A binder at this site on a DUF2924 domain-containing protein from Alphaproteobacteria has to cover a chemically mixed surface. Acidic, basic and nonpolar side chains lie close together on strands bordered by loops, and any polar group that gives up its water on binding needs a new partner. The binder considered here is a 115-residue nanobody.

Target sequence: MTELRTIEIDFDVHKRIELARQSFAETPNTVLRRLLQIEGQAHATQVTPSGSRPWASKGVTLPHGTELRMEYNGRVHTGIIQNGAWMVEGDRYTSPSAAAGGVALTKDDKRTNLDGWKYWHIRRPEEAKWIAISSLRR

Starting nanobody: QLQLVESGGGLVQAGGSMRLSCAASRNIRDYTMGWHRQAPGKQRELVAKIVFTVRLYADSVKGRFTISRDNTKNTVYLQMNSLKVEDTAVYYCAAGSLTGYDDYWGQGTQVTVSS

Predicted structure:
Amino acid sequence: MTELRTIEIDFDVHKRIELARQSFAETPNTVLRRLLQIEGQAHATQVTPSGSRPWASKGVTLPHGTELRMEYNGRVHTGIIQNGAWMVEGDRYTSPSAAAGGVALTKDDKRTNLDGWKYWHIRRPEEAKWIAISSLRR
Amino acid sequence: QLQLVESGGGLVQAGGSMRLSCAASRNIRDYTMGWHRQAPGKQRELVAKIVFTVRLYADSVKGRFTISRDNTKNTVYLQMNSLKVEDTAVYYCAAGSLTGYDDYWGQGTQVTVSS
């Protein structure tokens, strides 16, 4: 599992791998494992949460340490998945919508309810780019 | 712009300890701070990451390395214990903005572990 092999590839194969690459820090082996649907992780960069639970709902799993970000009305709200909970601006929530409603303010500085699945972006511990949480629900 | 400067690298014998520092030119509270490393002939890999109070580690260093930060000094540390020859690499400090999209990298510091 930690053993690596070297293969020769032509430019067209290399180009396809680079187009599928999701971050600069992602290795070609990680990209290939994703494209070939091989379970488990290679000897590449891997961050394992220390004994803490992921958050999961509606077919989406966010590991402990997943970063959370939402912009609403010119304000950026940030947080993290910690032991199965949405920890945002000092408060604990159980869902994206609860977290969004807990922090979102209208232009008149009033609380509002939002569909958190439409607003939150996440960045998992091993990923470098922010992605919309809605993209994880296919 | 955020500037990151690593220090503390050098030569150490296997089984030894070393502490790396990363001084940031600005407040780091709105950044995810991390350490990456690149061994000769290998790709850069994440070693440790700190986001707010949550600390995350690569499996290869878990239990041996500790990331910490001091926001009053805008500095991030990597305490490396029980070092192995396999830990030999250039270690880079990195910052990813939580409120924006910018990522920043230091110039790196060499860590060499001899047997």

Residues are numbered sequentially along each chain, not by an antibody scheme. All structures and judgments of binding below are predicted, and none has been measured. At the outset, the nanobody's CDR1 meets target E67, CDR2 spreads over the region around target I80 and P125, and CDR3 reaches target R69, V76 and W130. Each candidate is compared with its parent, the best design up to that point.

The first candidate carries T99R in CDR3, where threonine rests against target V76 and hydrogen-bonds through its backbone to target R69. The mutation yields a binder predicted to grip the target about as firmly as the parent, so the starting design stays. The pose shifts, and arginine gains a hydrogen bond to the V76 backbone while the bond to R69 disappears, an exchange that may roughly cancel.

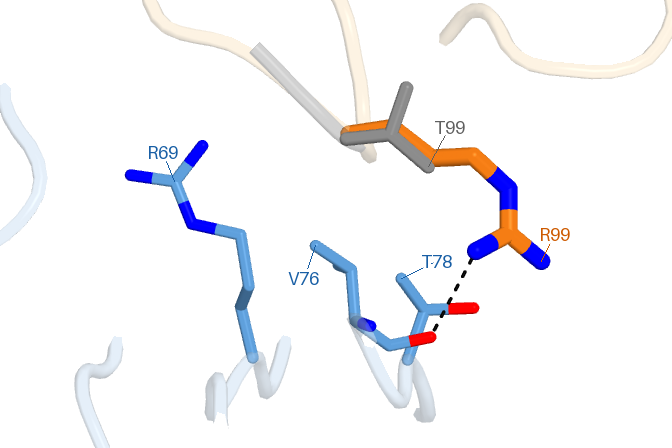
T99R beside target R69, V76 and T78, with the old side chain gray, the new one orange and target residues blue. These views use one predicted model apiece and draw its polar contacts as dashes; only those that persist from model to model count as bonds in the text.

G96K alters a CDR3 glycine that only grazes target R123. Our model suggests that it enhances recognition of the target, and this candidate becomes the parent. In a shifted pose, lysine lies against R123 and the backbone of binder S97 hydrogen-bonds to the same arginine, while binder L56 and Y101 lose their packing against target G65 and R69, respectively. The new contacts apparently outweigh both these losses and the closeness of two positive charges.

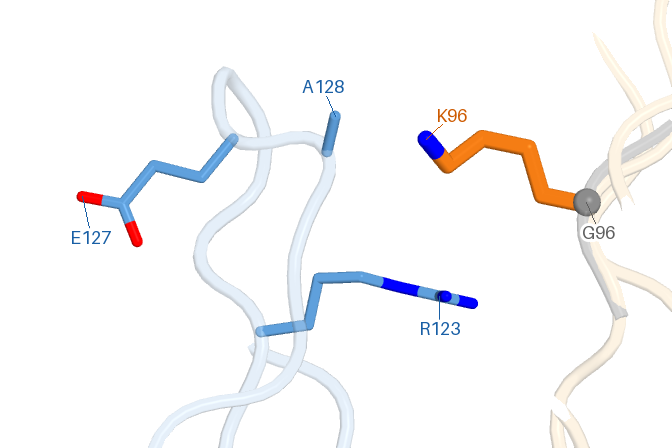
G96K near target R123, E127 and A128, with the old binder laid onto the new pose.

In CDR2, F52L replaces a phenylalanine lying across target T78, G79 and I80. The variant should, by prediction, bind far less tightly than the parent, and it is set aside. No reliable pose emerges, so its contacts cannot be read. A flat ring may suit the surface at G79, where no side chain shields the backbone, better than a branched chain does.

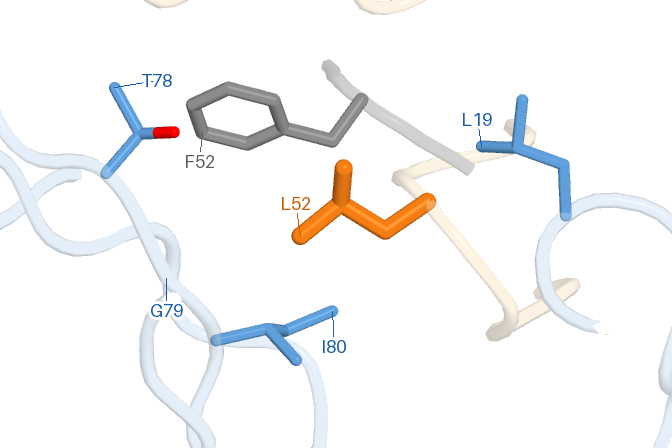
F52L with target L19, T78, G79 and I80.

T99R is next made in the parent containing K96, where threonine still contacts target V76 and bonds through its backbone to target R69. As modeled in this case, it appears to enhance binding and is carried forward. Arginine again hydrogen-bonds to the V76 backbone, but now the R69 bond survives. The pose adopted with K96 probably allows both at once, which illustrates how a mutation's value can depend on its background.

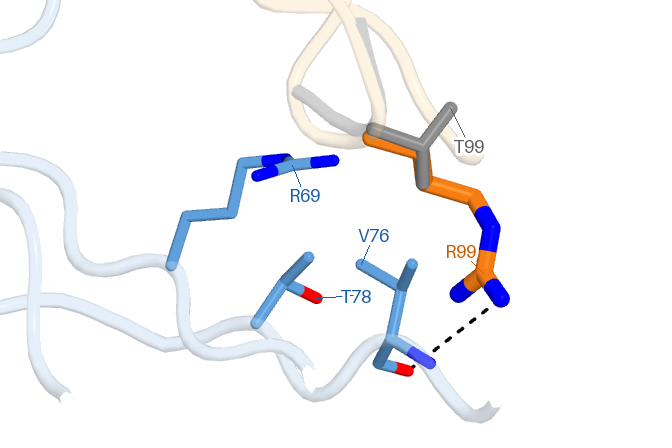
T99R in the K96 background, with target R69, V76 and T78.

K96R exchanges the lysine, which now lies against target R123 and hydrogen-bonds to the backbone of target A128. Following this mutation, the modeled complex shows essentially unchanged binding, and lysine stays. Arginine touches R123 and A128 and bonds instead to the backbone of target E127, while binder V51 loses contact with target E67. Either long, basic side chain seems able to reach this loop.

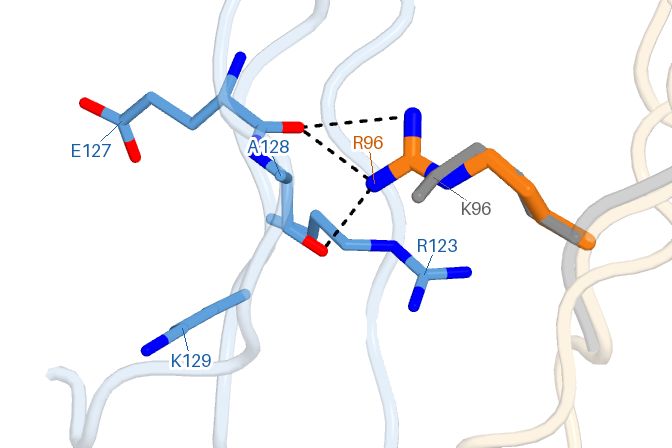
K96R among target R123, E127, A128 and K129.

Y101W enlarges a CDR3 aromatic residue that leans on target W130. It yields a binder expected to grip less firmly than the parent and is not kept. Tryptophan still meets W130, and binder L56 regains target G65, but binder K96 parts from target R123. The larger ring may disturb the seating of the rest of CDR3.

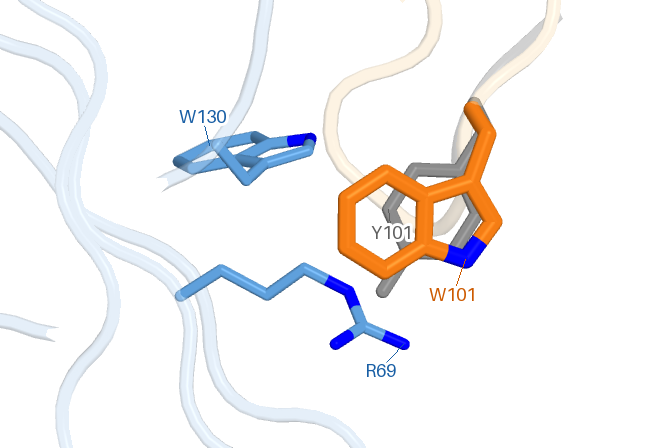
Y101W beside target R69 and W130.

In CDR1, T32S removes a methyl group from a threonine that both hydrogen-bonds to and presses against target E67. Our model suggests that this improves recognition, and the candidate becomes the parent. Serine keeps the hydrogen bond without the packing. The hydroxyl therefore seems to be the useful part, and the methyl may have crowded the charged glutamate.

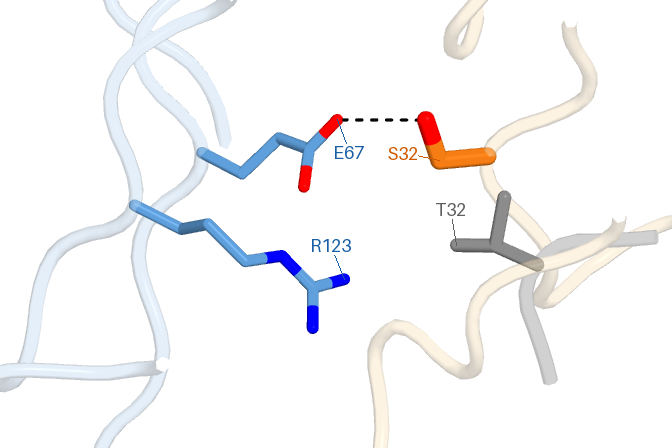
T32S with target E67 and R123.

R99N shortens the arginine that touches target V76, bonds to its backbone and makes a main-chain hydrogen bond to target R69. The variant is expected to bind less tightly than the parent, which keeps arginine. Asparagine retains the V76 contact but neither hydrogen bond. Although polar, it is probably too short to stand in for arginine.

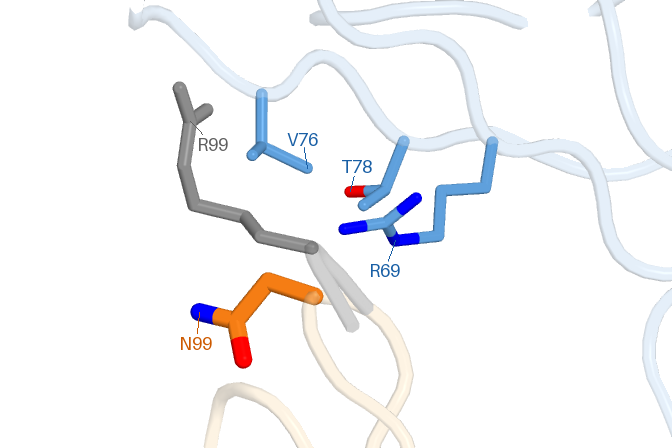
R99N beside target R69, V76 and T78.

K49Q removes the charge from a CDR2 lysine that forms a salt bridge with target E67 and a hydrogen bond to the backbone of target P125. When modeled, it appears to impair binding severely and is dropped. The variant cannot be placed on the target with confidence. A neutral amide cannot replace a salt bridge, and the likely inference is that lysine anchors the interface by linking an acidic strand residue to the neighboring loop.

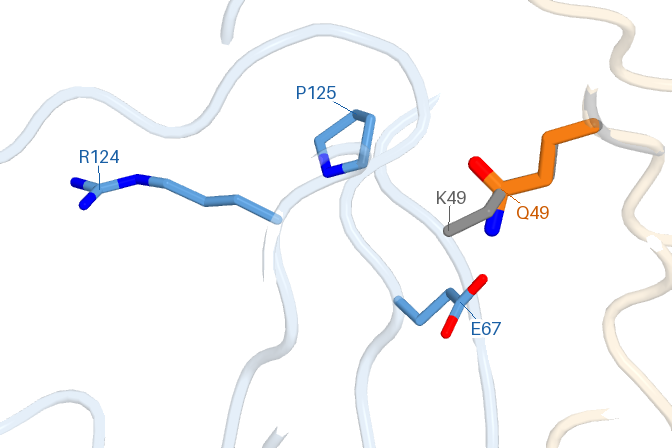
K49Q near target E67, R124 and P125, with the variant laid onto the earlier design's pose.

F52L returns in the parent that now includes S32 and R99, where the ring covers target G79 and I80. Following the mutation, the complex shows impaired binding in the prediction, and phenylalanine stays. This time leucine has a defined position against the same two residues, and binder T53 gains a hydrogen bond to target Q82. That bond apparently does not make up for the broad face of the ring.

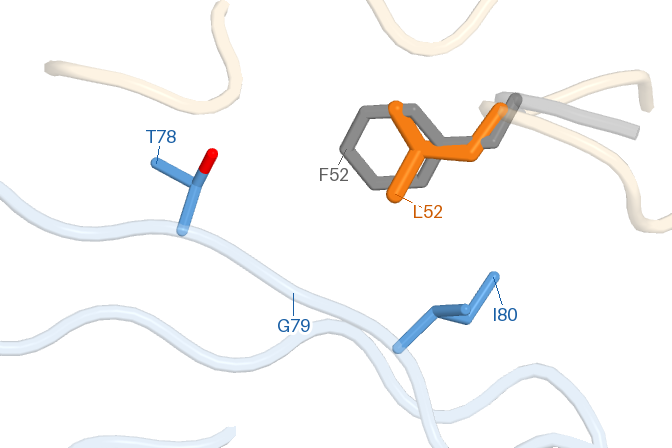
F52L in the later parent, with target T78, G79 and I80.

F52I replaces the same ring over target G79 and I80 with a side chain branched nearer the backbone. It yields a binder predicted to hold the target less firmly than the parent, and it is discarded. Isoleucine reproduces leucine's contacts, including the added bond from binder T53 to target Q82. Together, these candidates suggest that hydrophobicity alone is insufficient here and that aromatic shape matters.

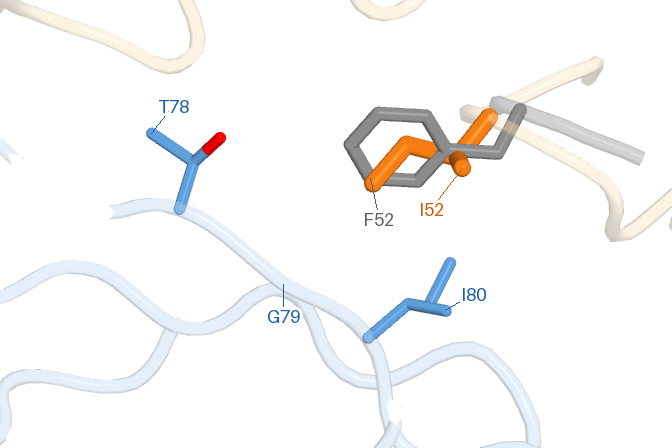
F52I with target T78, G79 and I80.

R99Y puts a ring in place of the arginine that is hydrogen-bonded to target R69 and V76. Our model suggests that it greatly hinders recognition, so the parent is unchanged. Tyrosine keeps the main-chain bond to R69 and touches target V76 and T78, but makes no bond to the V76 backbone. Only arginine supplies that bond among the residues tried, which may explain the preference, although the contacts do not show why tyrosine fares worse than asparagine.

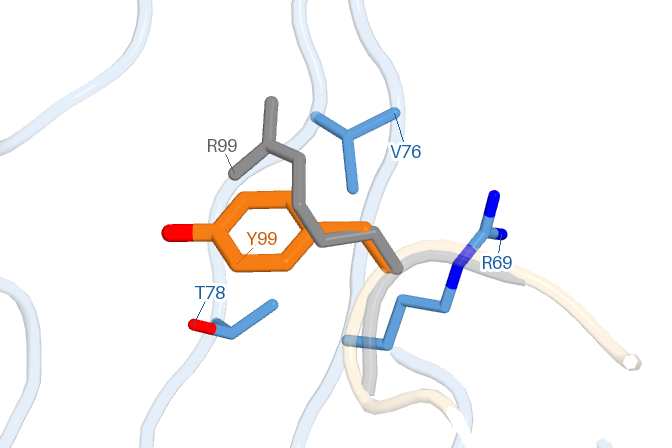
R99Y near target R69, V76 and T78, with the old binder laid onto the new pose.

V51L adds a carbon to a CDR2 valine seated against target E67 and I80. The variant should bind far less tightly than the parent, according to the model, and valine is retained. Leucine touches the same residues, so the contacts alone do not explain the drop. The space may simply fit the shorter side chain closely.

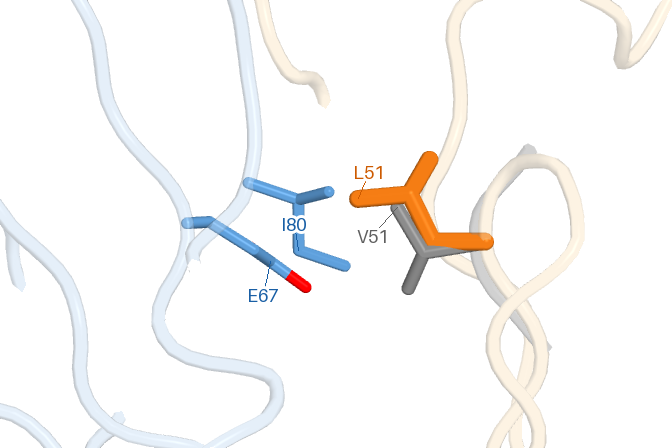
V51L near target E67 and I80, with the old binder laid onto the new pose.

G100M adds a side chain to a CDR3 glycine whose backbone, in this parent, hydrogen-bonds to target W130. The modeled mutation appears to impair binding and is not adopted. The pose shifts, the bond is lost, and methionine merely brushes target R69 and W130. Glycine's small size or flexibility may be what lets the backbone approach.

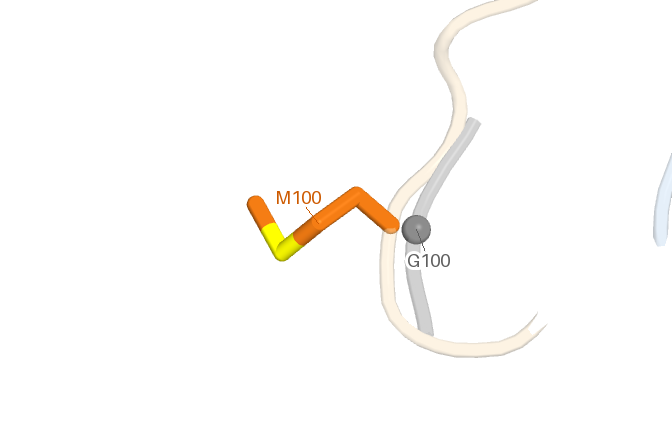
G100M, with the old binder laid onto the new pose and no target residue close enough to be drawn.

L56A trims the CDR2 leucine that rests on target P125. Following this mutation, the complex shows greatly impaired predicted binding, and leucine stays. Alanine scarcely reaches target H64 and G65. Binder L46 and K49 now lie against P125, the backbone partner of K49 switches from P125 to G65, and binder F52 loses target I80. Leucine thus seems both to cover the proline and to keep neighboring contacts in register.

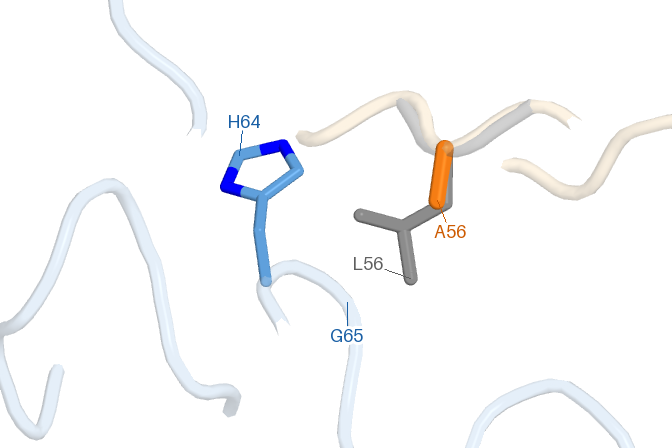
L56A near target H64 and G65, with the old binder laid onto the new pose.

V54N introduces an amide where a CDR2 valine nestles among target H64, I80 and Q82. It yields a binder predicted to grip far less firmly than the parent and is rejected. No trustworthy pose is obtained. A plausible reason is that asparagine would have to shed water beside the nonpolar I80 without adequate compensation.

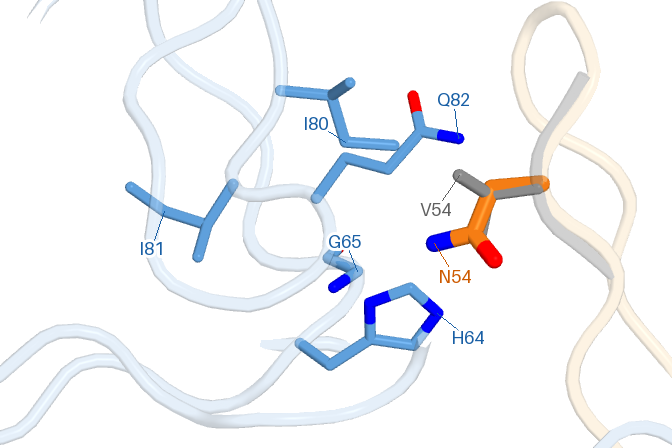
V54N near target H64, G65, I80, I81 and Q82, with the variant laid onto the earlier design's pose.

L98N replaces a CDR3 leucine lying against target E67 and T78. Our model suggests that it hinders recognition, and the parent stands. Asparagine makes only glancing contact with target E67, R69, T78, R123 and W130, while binder K49 now sits near the like charge of R123. Even among these polar neighbors, nonpolar packing seems more useful than an amide that finds no partner.

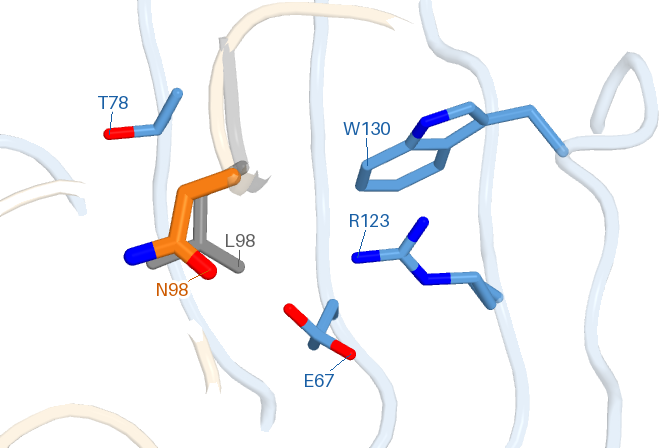
L98N with target E67, T78, R123 and W130.

The best design of the series is therefore T32S/G96K/T99R. It is predicted to bind far better than the starting nanobody, and its interface is modeled with confidence.

Final sequence: QLQLVESGGGLVQAGGSMRLSCAASRNIRDYSMGWHRQAPGKQRELVAKIVFTVRLYADSVKGRFTISRDNTKNTVYLQMNSLKVEDTAVYYCAAKSLRGYDDYWGQGTQVTVSS

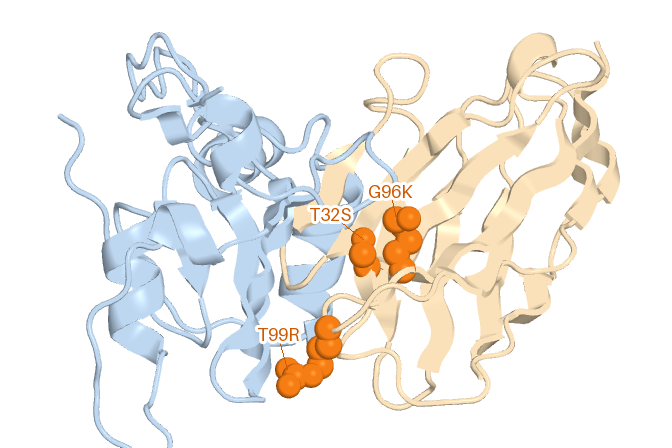
The whole final complex, with the target pale blue, the binder pale orange and the side chains that differ from the start as orange spheres.

The predictions favor a binder that meets target E67 with a positive charge at position 49 and a small hydroxyl side chain at position 32. Around these they favor closely fitted nonpolar residues: valines at 51 and 54 against target I80, an aromatic ring at 52 over target G79, leucine at 56 on target P125, and leucine at 98 against target E67 and T78. In CDR3 they prefer lysine or arginine at 96, reaching the backbone of the target loop at E127 or A128, and, with K96 present, arginine at 99 bonding to the backbone of target V76. Binder G100 and Y101 complete the interface at target W130.

The changes to avoid, on the same predicted evidence, are above all neutralizing binder K49, enlarging V51, making V54 polar, shortening L56 and placing tyrosine at 99. Replacing the F52 ring with a branched chain is also costly, severely so in one background. Asparagine at 98 or 99 and extra bulk at 100 or 101 carry smaller but clear penalties.